Substitutions in a nanobody against an Aquimarina META domain-containing protein

The target is the META domain-containing protein from Aquimarina sp. RZ0.

Target sequence: MKHLFLLFIAIVLFNNCNSTKAANSKNDEGSTQSEPEGTYLVTTLYGADVSELKVTMTFDNKNKTVSGYSGCNTYSCSYEQLEGGSVTFGIPNASKRMCLENTKVEKTFFKALSNSKKNSAKELGYIFKNTDDEPILDTKKIQ

Starting nanobody, numbered sequentially along the chain: QVQLQESGGGLVQAGGSLRLSCAASGNTDSDDFSGWYRQAPGKEREFVAAILGGTIIGYADSVKGRFTISRDNAKNTVYLQMNSLKPEDTAVYYCASDPLKYWGQGTQVTVSS

A model of the two together, with the target as the first chain:
């Protein structure tokens, strides 16, 4: 009778996976964020209007990448979005063009990506926030 | 580890001027961002002005033409010159860096009518 107890314990442990519970809870949230797809203009960076700097983000949900114009170079990085709107951006890879005036904009934008931990949908785009819900960058969809 | 200390707040009549200072100490690394934010009683903290290195990033619409942000790299200090002050400018003013990781304790600005 010792062998029956071992099999029963293994089956019970296998049945305690939490993934289905989390999925069901997310289906009812009106604030659950869809993942961004397509091209967005960065309109605000740490509260400052930067629309004229033409910083862009193109999200590719299939490849889990974001790419665009950083204010100086073209860039790409990985990103991942979890249920509930948590996000993580990878370290950007950028072209190496020298920009006399806009190198600091690129540095600030890449810092903003690293500080972005949550997204929220807004009517025309997405807002990215830190863990304290402070706005880090705002976007507007353009394609 | 960065410590930020604001100074220069106080009581001023409408139409007057104040100059706020934000002195940074500690490990002031290559992050050149500095921003001014303010919070009035019962309101959310709002953006006022930001500078990245020597380049002004922008101002809130409510303060454009009246406030000027500047930096003295030799003193590791960022300034906010506030002119033509209005009662609506009454708030606690905070400086921030890295960019929103380090905050000062705030300095009270009160503009009387």
């Amino acid at each position: 009778m010792k062998h029956l107890f071992l099999l029963f314990i293994a089956i019970v442990l296998f049945n305690n996976c939490n993934s289905t519970k989390a999925a069901n809870s997310k289906n009812d949230e009106g604030s659950t964020q869809s993942e961004p797809e397509g091209t967005y203009l960065v309109t605000t960076l740490y509260g400052a209007d930067v629309s004229e700097l033409k910083v862009t983000m193109t999200f590719d949900n299939k490849n889990k990448t974001v790419s665009g114009y950083s204010g100086c170079n073209t860039y790409s990085c990985s990103y991942e979005q979890l249920e509930g709107g948590s996000v993580t951006f990878g370290i950007p890879n950028a072209s190496k063009r020298m920009c006399l005036e806009n190198t600091k904009v690129e540095k600030t934008f890449f810092k903003a990506l690293s500080n972005s931990k949550k997204n929220s949908a807004k009517e025309l785009g997405y807002i990215f926030k830190n863990t304290d819900d402070e706005p880090i960058l705002d976007t507007k969809k353009i394609q | 580890q960065v410590q930020l200390q604001e100074s220069g707040g106080g009581l001023v009549q409408a139409g007057g001027s104040l100059r706020l200072s934000c002195a940074a100490s500690g490990n002031t690394d290559s992050d050149d961002f500095s921003g001014w934010y303010r919070q009035a009683p019962g309101k959310e903290r709002e953006f006022v002005a930001a500078i990245l290195g020597g380049t002004i990033i922008g101002y809130a619409d409510s303060v454009k033409g009246r406030f000027t942000i500047s930096r003295d790299n030799a003193k590791n200090t960022v300034y906010l010159q506030m002119n033509s002050l209005k009662p609506e400018d009454t708030a606690v003013y905070y400086c921030a860096s890295d960019p929103l990781k380090y905050w000062g304790q705030g300095t009270q600005v009160t503009v009387s009518s």

All structures and binding effects described here were predicted by computation, not measured in a laboratory.

The first design carried Pro99→Leu in CDR3 and was predicted to bind worse than the starting nanobody. The proline had rested against the target's Tyr46 and Lys111. With leucine the complex could not be placed reliably, so there were no new contacts to explain the loss.

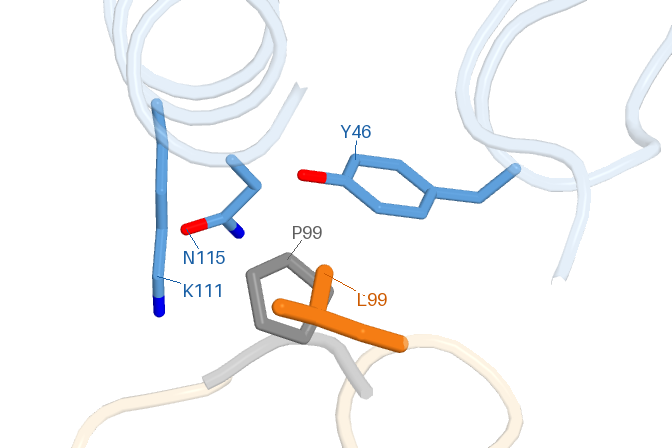
Pro99→Leu near the target's Tyr46, Lys111 and Asn115, with the old side chain gray, the new one orange and target residues blue. Throughout, dashed lines are the polar contacts of just the one model drawn; a bond that most other predictions lack is treated as absent in the text.

Ser30→Tyr in CDR1 left predicted affinity essentially unchanged. The serine's backbone had hydrogen-bonded to the target's Lys107, whereas tyrosine only grazed that lysine, suggesting that the bond contributed little.

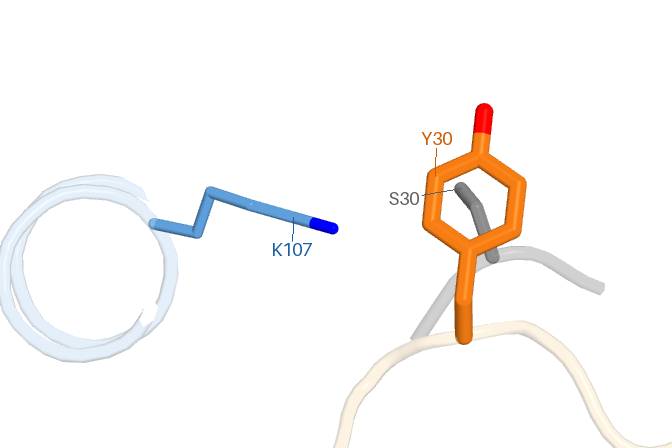
Ser30→Tyr beside the target's Lys107.

Combining Ser30→Arg with Asp31→Ser in CDR1 was predicted to impair binding. No dependable pose emerged. Asp31 had lain at the fringe of the target's Lys107 and Lys111, so adding a positive charge while removing a negative one may have been unfavorable there.

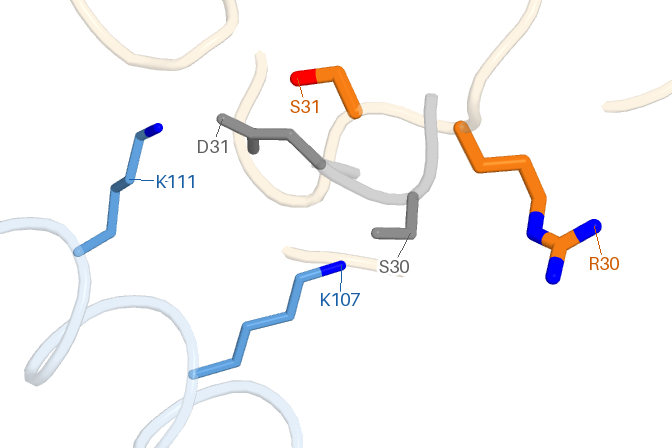
Ser30→Arg and Asp31→Ser laid onto the earlier pose, with the target's Lys107 and Lys111.

Ser30→Arg alone scored level with the starting nanobody, which remained the incumbent. Arginine gave up the backbone hydrogen bond and just brushed the target's Lys107. The previous loss therefore seemed to come from Asp31→Ser or from the combination.

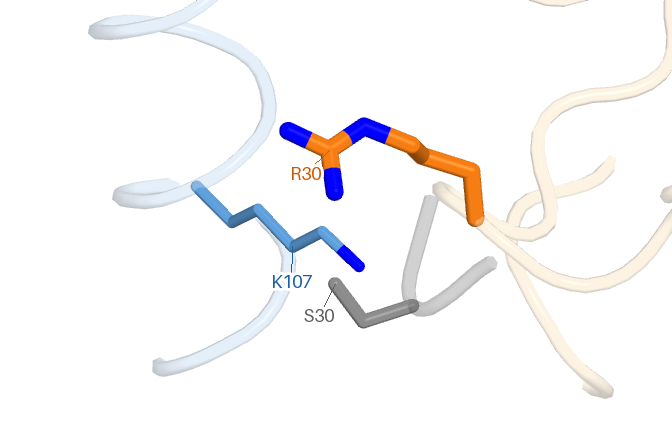
Ser30→Arg beside the target's Lys107.

With Gly53→Phe in CDR2, predicted affinity increased greatly, and this design became the incumbent. Glycine had made no lasting contact, but the ring lay against Lys104, Val105 and Thr108 on a target helix. Those residues offer nonpolar surface, including the lysine's hydrocarbon stem, and covering it probably drove the gain.

The pose also shifted. The binder's Leu52 reached the target's Ala48, and its Ile57 formed a backbone-to-backbone hydrogen bond with the target's Asp49. The gain came despite the binder losing hydrogen bonds from Ser30 and Tyr37, losing Phe47's contact with the target's Ala48, and bringing Glu44 near the like-charged target Asp133.

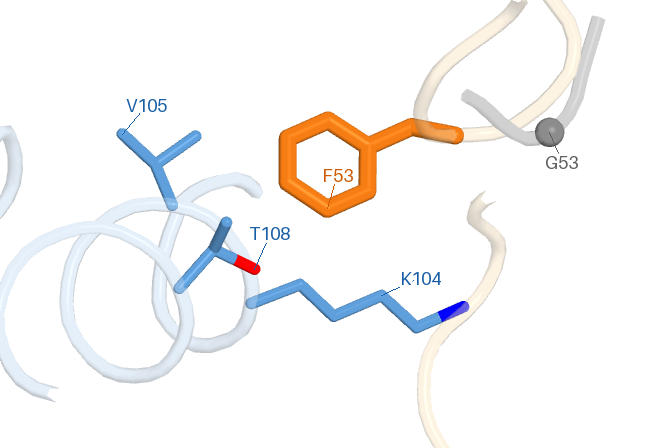
Gly53→Phe with the target's Lys104, Val105 and Thr108, the old binder laid onto the new pose.

Ala50→Gln in CDR2 was predicted to bind far worse than the incumbent. Alanine had only skimmed the target's Tyr46 and Ala48, and glutamine yielded no trustworthy pose. A longer, polar side chain may not have fitted so close to that target loop.

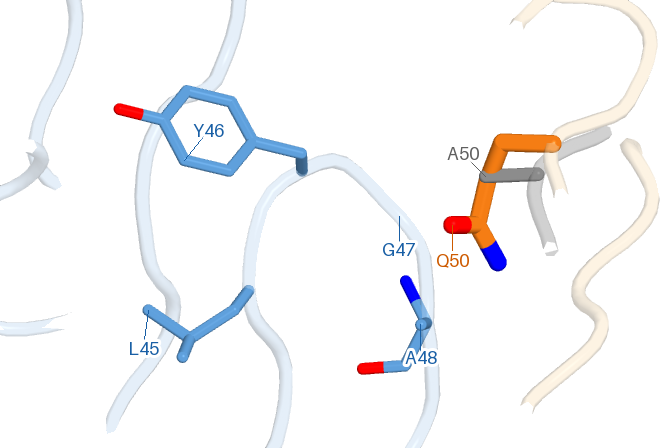
Ala50→Gln by the target's Leu45, Tyr46, Gly47 and Ala48.

The design with Ile56→Leu in CDR2 was expected to be a stronger binder and became the incumbent. Isoleucine had touched the target's Ala48, Val50 and Leu53; leucine kept the last two and exchanged Ala48 for Glu52. Since the residues are equal in size and similarly hydrophobic, the gain presumably came from shape.

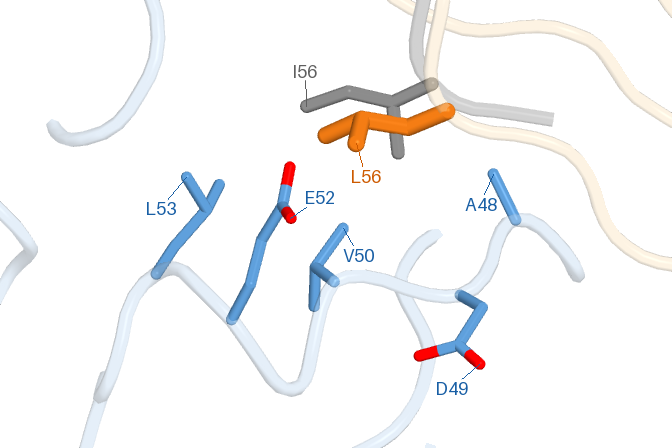
Ile56→Leu with the target's Ala48, Asp49, Val50, Glu52 and Leu53.

Gly58→Ser in CDR2 made no appreciable difference to predicted binding. Where glycine had hardly touched the target, serine met its Ala48 and hydrogen-bonded to its Asp49 backbone. The binder's Tyr37, Phe47 and Phe53 also gained contacts, but its Leu52 and Leu56 lost packing, so the changes may have cancelled.

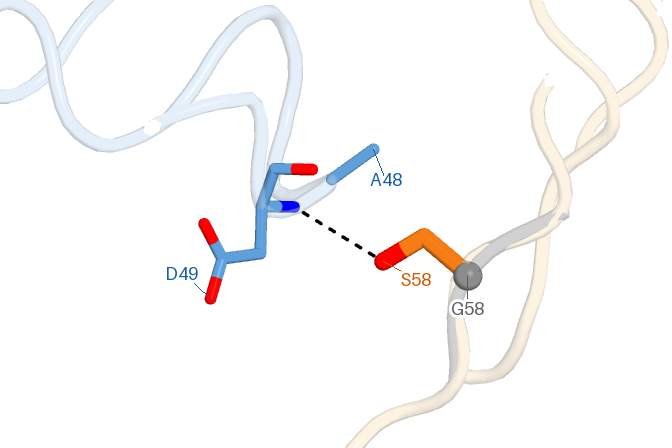
Gly58→Ser with the target's Ala48 and Asp49, the old binder laid onto the new pose.

Leu100→Met in CDR3 scored about the same as the incumbent. Both side chains leaned on the target's Tyr46 and Glu134, consistent with one medium-sized hydrophobic residue standing in for another.

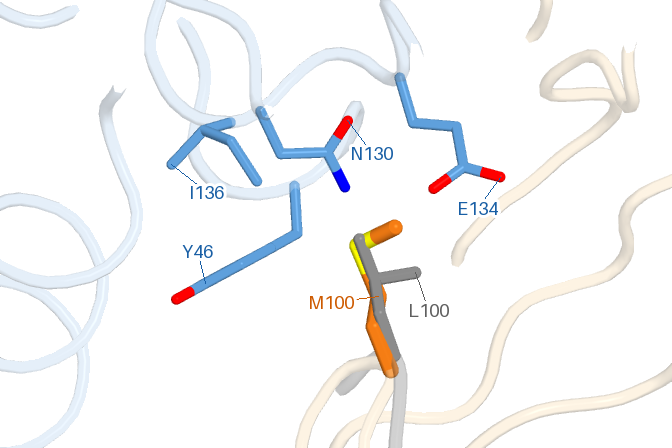
Leu100→Met near the target's Tyr46, Asn130, Glu134 and Ile136.

Predicted affinity also held steady with Tyr59→Gly in CDR2. Either residue made only glancing contact with the target's Gly47, so the ring apparently added little to the interface. The binder's Leu52 lost touch with the target's Thr108 at no evident cost.

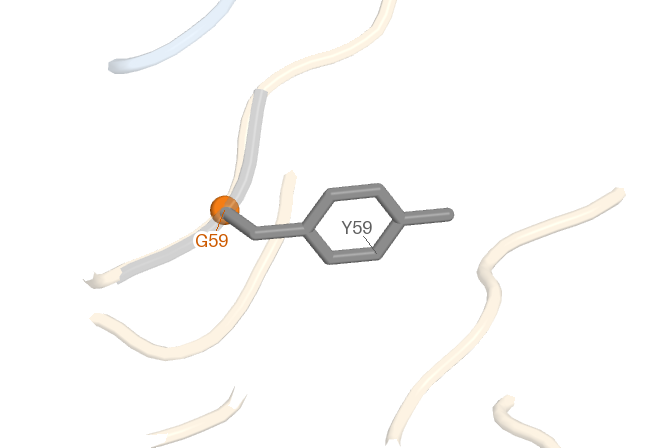
Tyr59→Gly, the old binder laid onto the new pose, with no target residue close enough to draw.

Phe53→Leu in CDR2 was predicted to bind about as well as the incumbent, and phenylalanine stayed. Leucine kept the contact with the target's Lys104 but not Val105. The binder's Asp32 gained packing against that lysine, while its Leu52 and Leu56 lost some contacts. An aromatic ring thus seemed dispensable if another suitable hydrophobic group took its place.

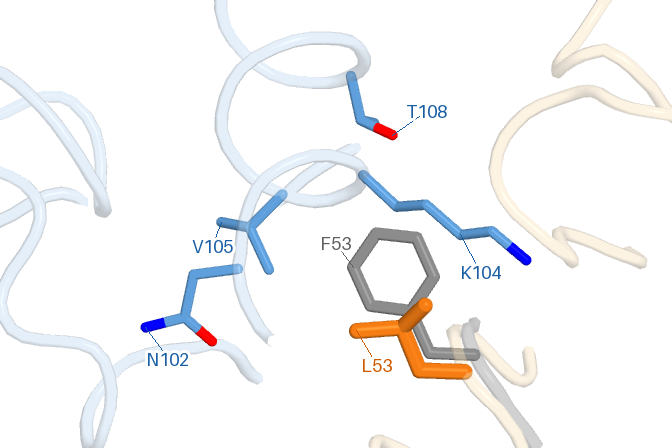
Phe53→Leu with the target's Asn102, Lys104, Val105 and Thr108.

Pro99→Phe in CDR3 was predicted to improve binding and gave the next incumbent. Phenylalanine preserved proline's contacts with the target's Tyr46 and Lys111 and extended to Thr108. A flat ring may suit the space between a tyrosine and a lysine stem better than leucine had, although leucine was tried on an earlier background.

Elsewhere, the binder's Asp32 packed against the target's Lys104, and its Tyr37 against Glu134. The binder's Asp31 lost a salt bridge to the target's Lys111, and its Leu52 and Leu56 lost some packing.

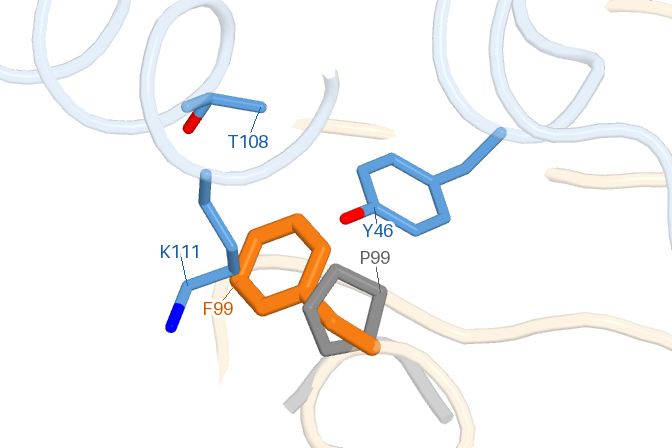
Pro99→Phe among the target's Tyr46, Thr108 and Lys111.

Predicted affinity decreased sharply with Phe33→Arg in CDR1. Phenylalanine had sat against the target's Tyr46; arginine still did, and even added a hydrogen bond to its backbone, while the binder's Leu56 lost the target's Leu53. The new bond probably could not repay the cost of replacing an aromatic ring with a partly buried charge.

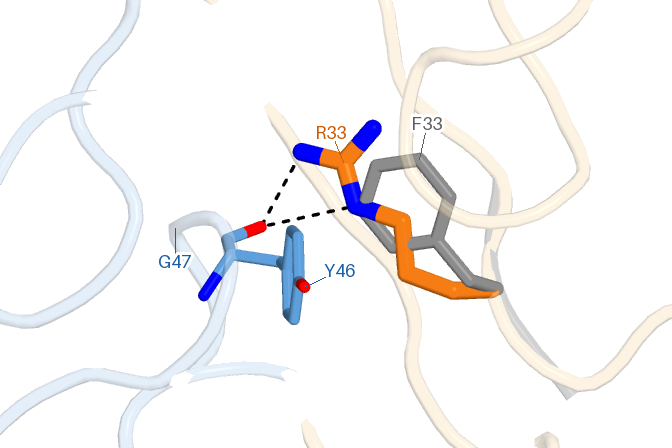
Phe33→Arg beside the target's Tyr46 and Gly47.

Asp32→Glu in CDR1 scored on a par with the incumbent. Aspartate had packed against the target's Lys104 and formed a salt bridge with it, while the longer glutamate scarcely touched it. That ion pair was apparently worth little, as is common for pairs exposed to water.

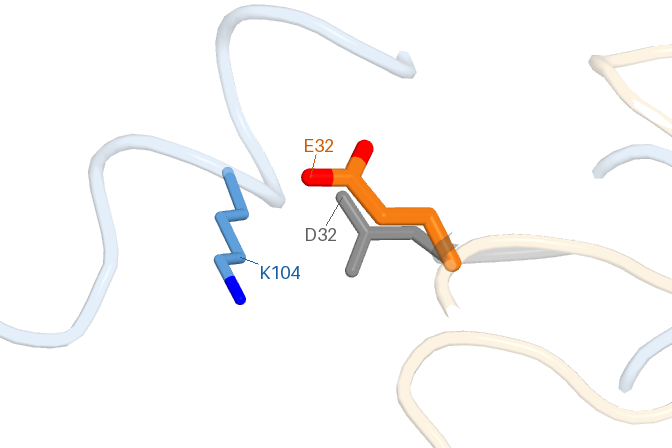
Asp32→Glu beside the target's Lys104.

Pairing Asp31→Thr in CDR1 with Thr55→Ser in CDR2 had no clear effect on predicted binding, and neither was kept. Neither position held a stable target contact before or after, which suggested that the charge at binder position 31 was unnecessary in this pose.

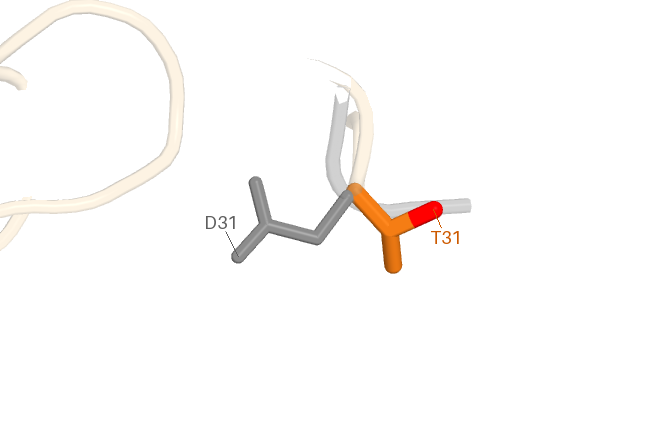
Asp31→Thr, with no target residue close enough to draw.

The design with Phe53→Ile in CDR2 was expected to be a weaker binder than the incumbent. Isoleucine kept the target's Lys104 and Val105 but missed Thr108. The binder's Leu52 picked up the target's Leu45 and Thr108, but its Asp32 and Leu56 lost packing and its Ile57 lost the backbone bond to the target's Asp49. Because leucine had been tolerated, isoleucine's branching next to the backbone was a likelier problem than its size.

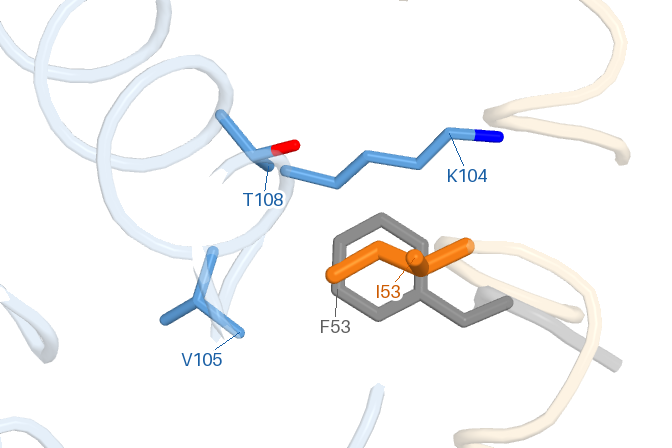
Phe53→Ile with the target's Lys104, Val105 and Thr108.

Thr55→Ser together with Gly58→Trp, both in CDR2, scored above the incumbent and replaced it. Serine hydrogen-bonded to the target's Lys104, where threonine had made no steady contact. Tryptophan turned a marginal position into a broad contact with the target's Leu45, Ala48, Val50, Leu53 and Thr108. Burying this largely hydrophobic patch was a plausible source of the gain, but neither substitution was tried alone, so the credit could not be divided.

The pose shifted as well. The binder's Tyr37 regained its hydrogen bond to the target's Tyr46 backbone, and its Phe47 and Leu52 again met the target's Ala48 and Thr108, respectively. The binder's Asp32 let go of the target's Lys104, and its Tyr37 came away from Glu134.

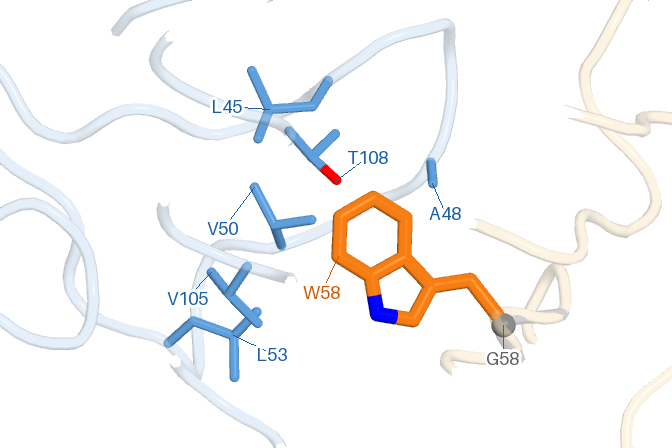
Gly58→Trp with the target's Leu45, Ala48, Val50, Leu53, Val105 and Thr108, the old binder laid onto the new pose.

This last design was the best overall, carrying Gly53→Phe, Thr55→Ser, Ile56→Leu, Gly58→Trp and Pro99→Phe. It was predicted to bind far better than the starting nanobody, with a confidently modelled interface.

Final sequence: QVQLQESGGGLVQAGGSLRLSCAASGNTDSDDFSGWYRQAPGKEREFVAAILFGSLIWYADSVKGRFTISRDNAKNTVYLQMNSLKPEDTAVYYCASDFLKYWGQGTQVTVSS

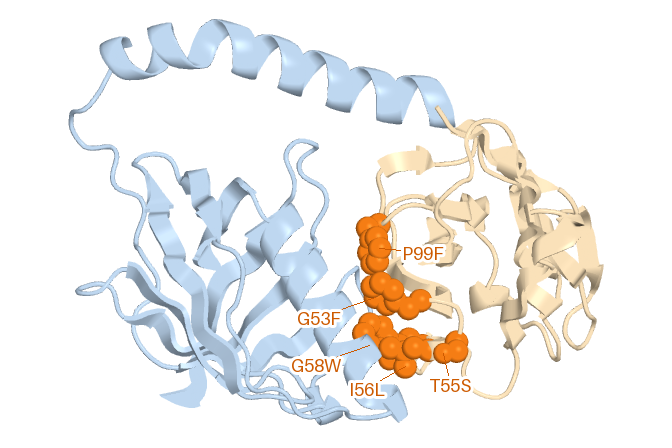
The whole final complex, with the target pale blue, the binder pale orange and side chains that differ from the start as orange spheres.

For this target, the predictions favored hydrophobic coverage of the loop from Leu45 to Val50 and the helix from Lys104 to Lys111. Against the helix, they favored phenylalanine at binder position 53, with leucine tolerated, and leucine at 56. Tryptophan at 58 spanned loop and helix, and was favored together with serine at 55. Around the target's Tyr46, they favored phenylalanine at binder positions 33 and 99 and leucine or methionine at 100, supported in the final model by framework Tyr37 and Phe47, with Trp103 hydrogen-bonding to the target's Glu134.

The predictions disfavored arginine at binder position 33, glutamine in place of the small Ala50, isoleucine at 53, leucine at 99, and arginine at 30 combined with serine at 31. Single substitutions at 30, 32 and 59 mattered little. Overall, well-shaped nonpolar packing appeared to count for more than an extra hydrogen bond or salt bridge.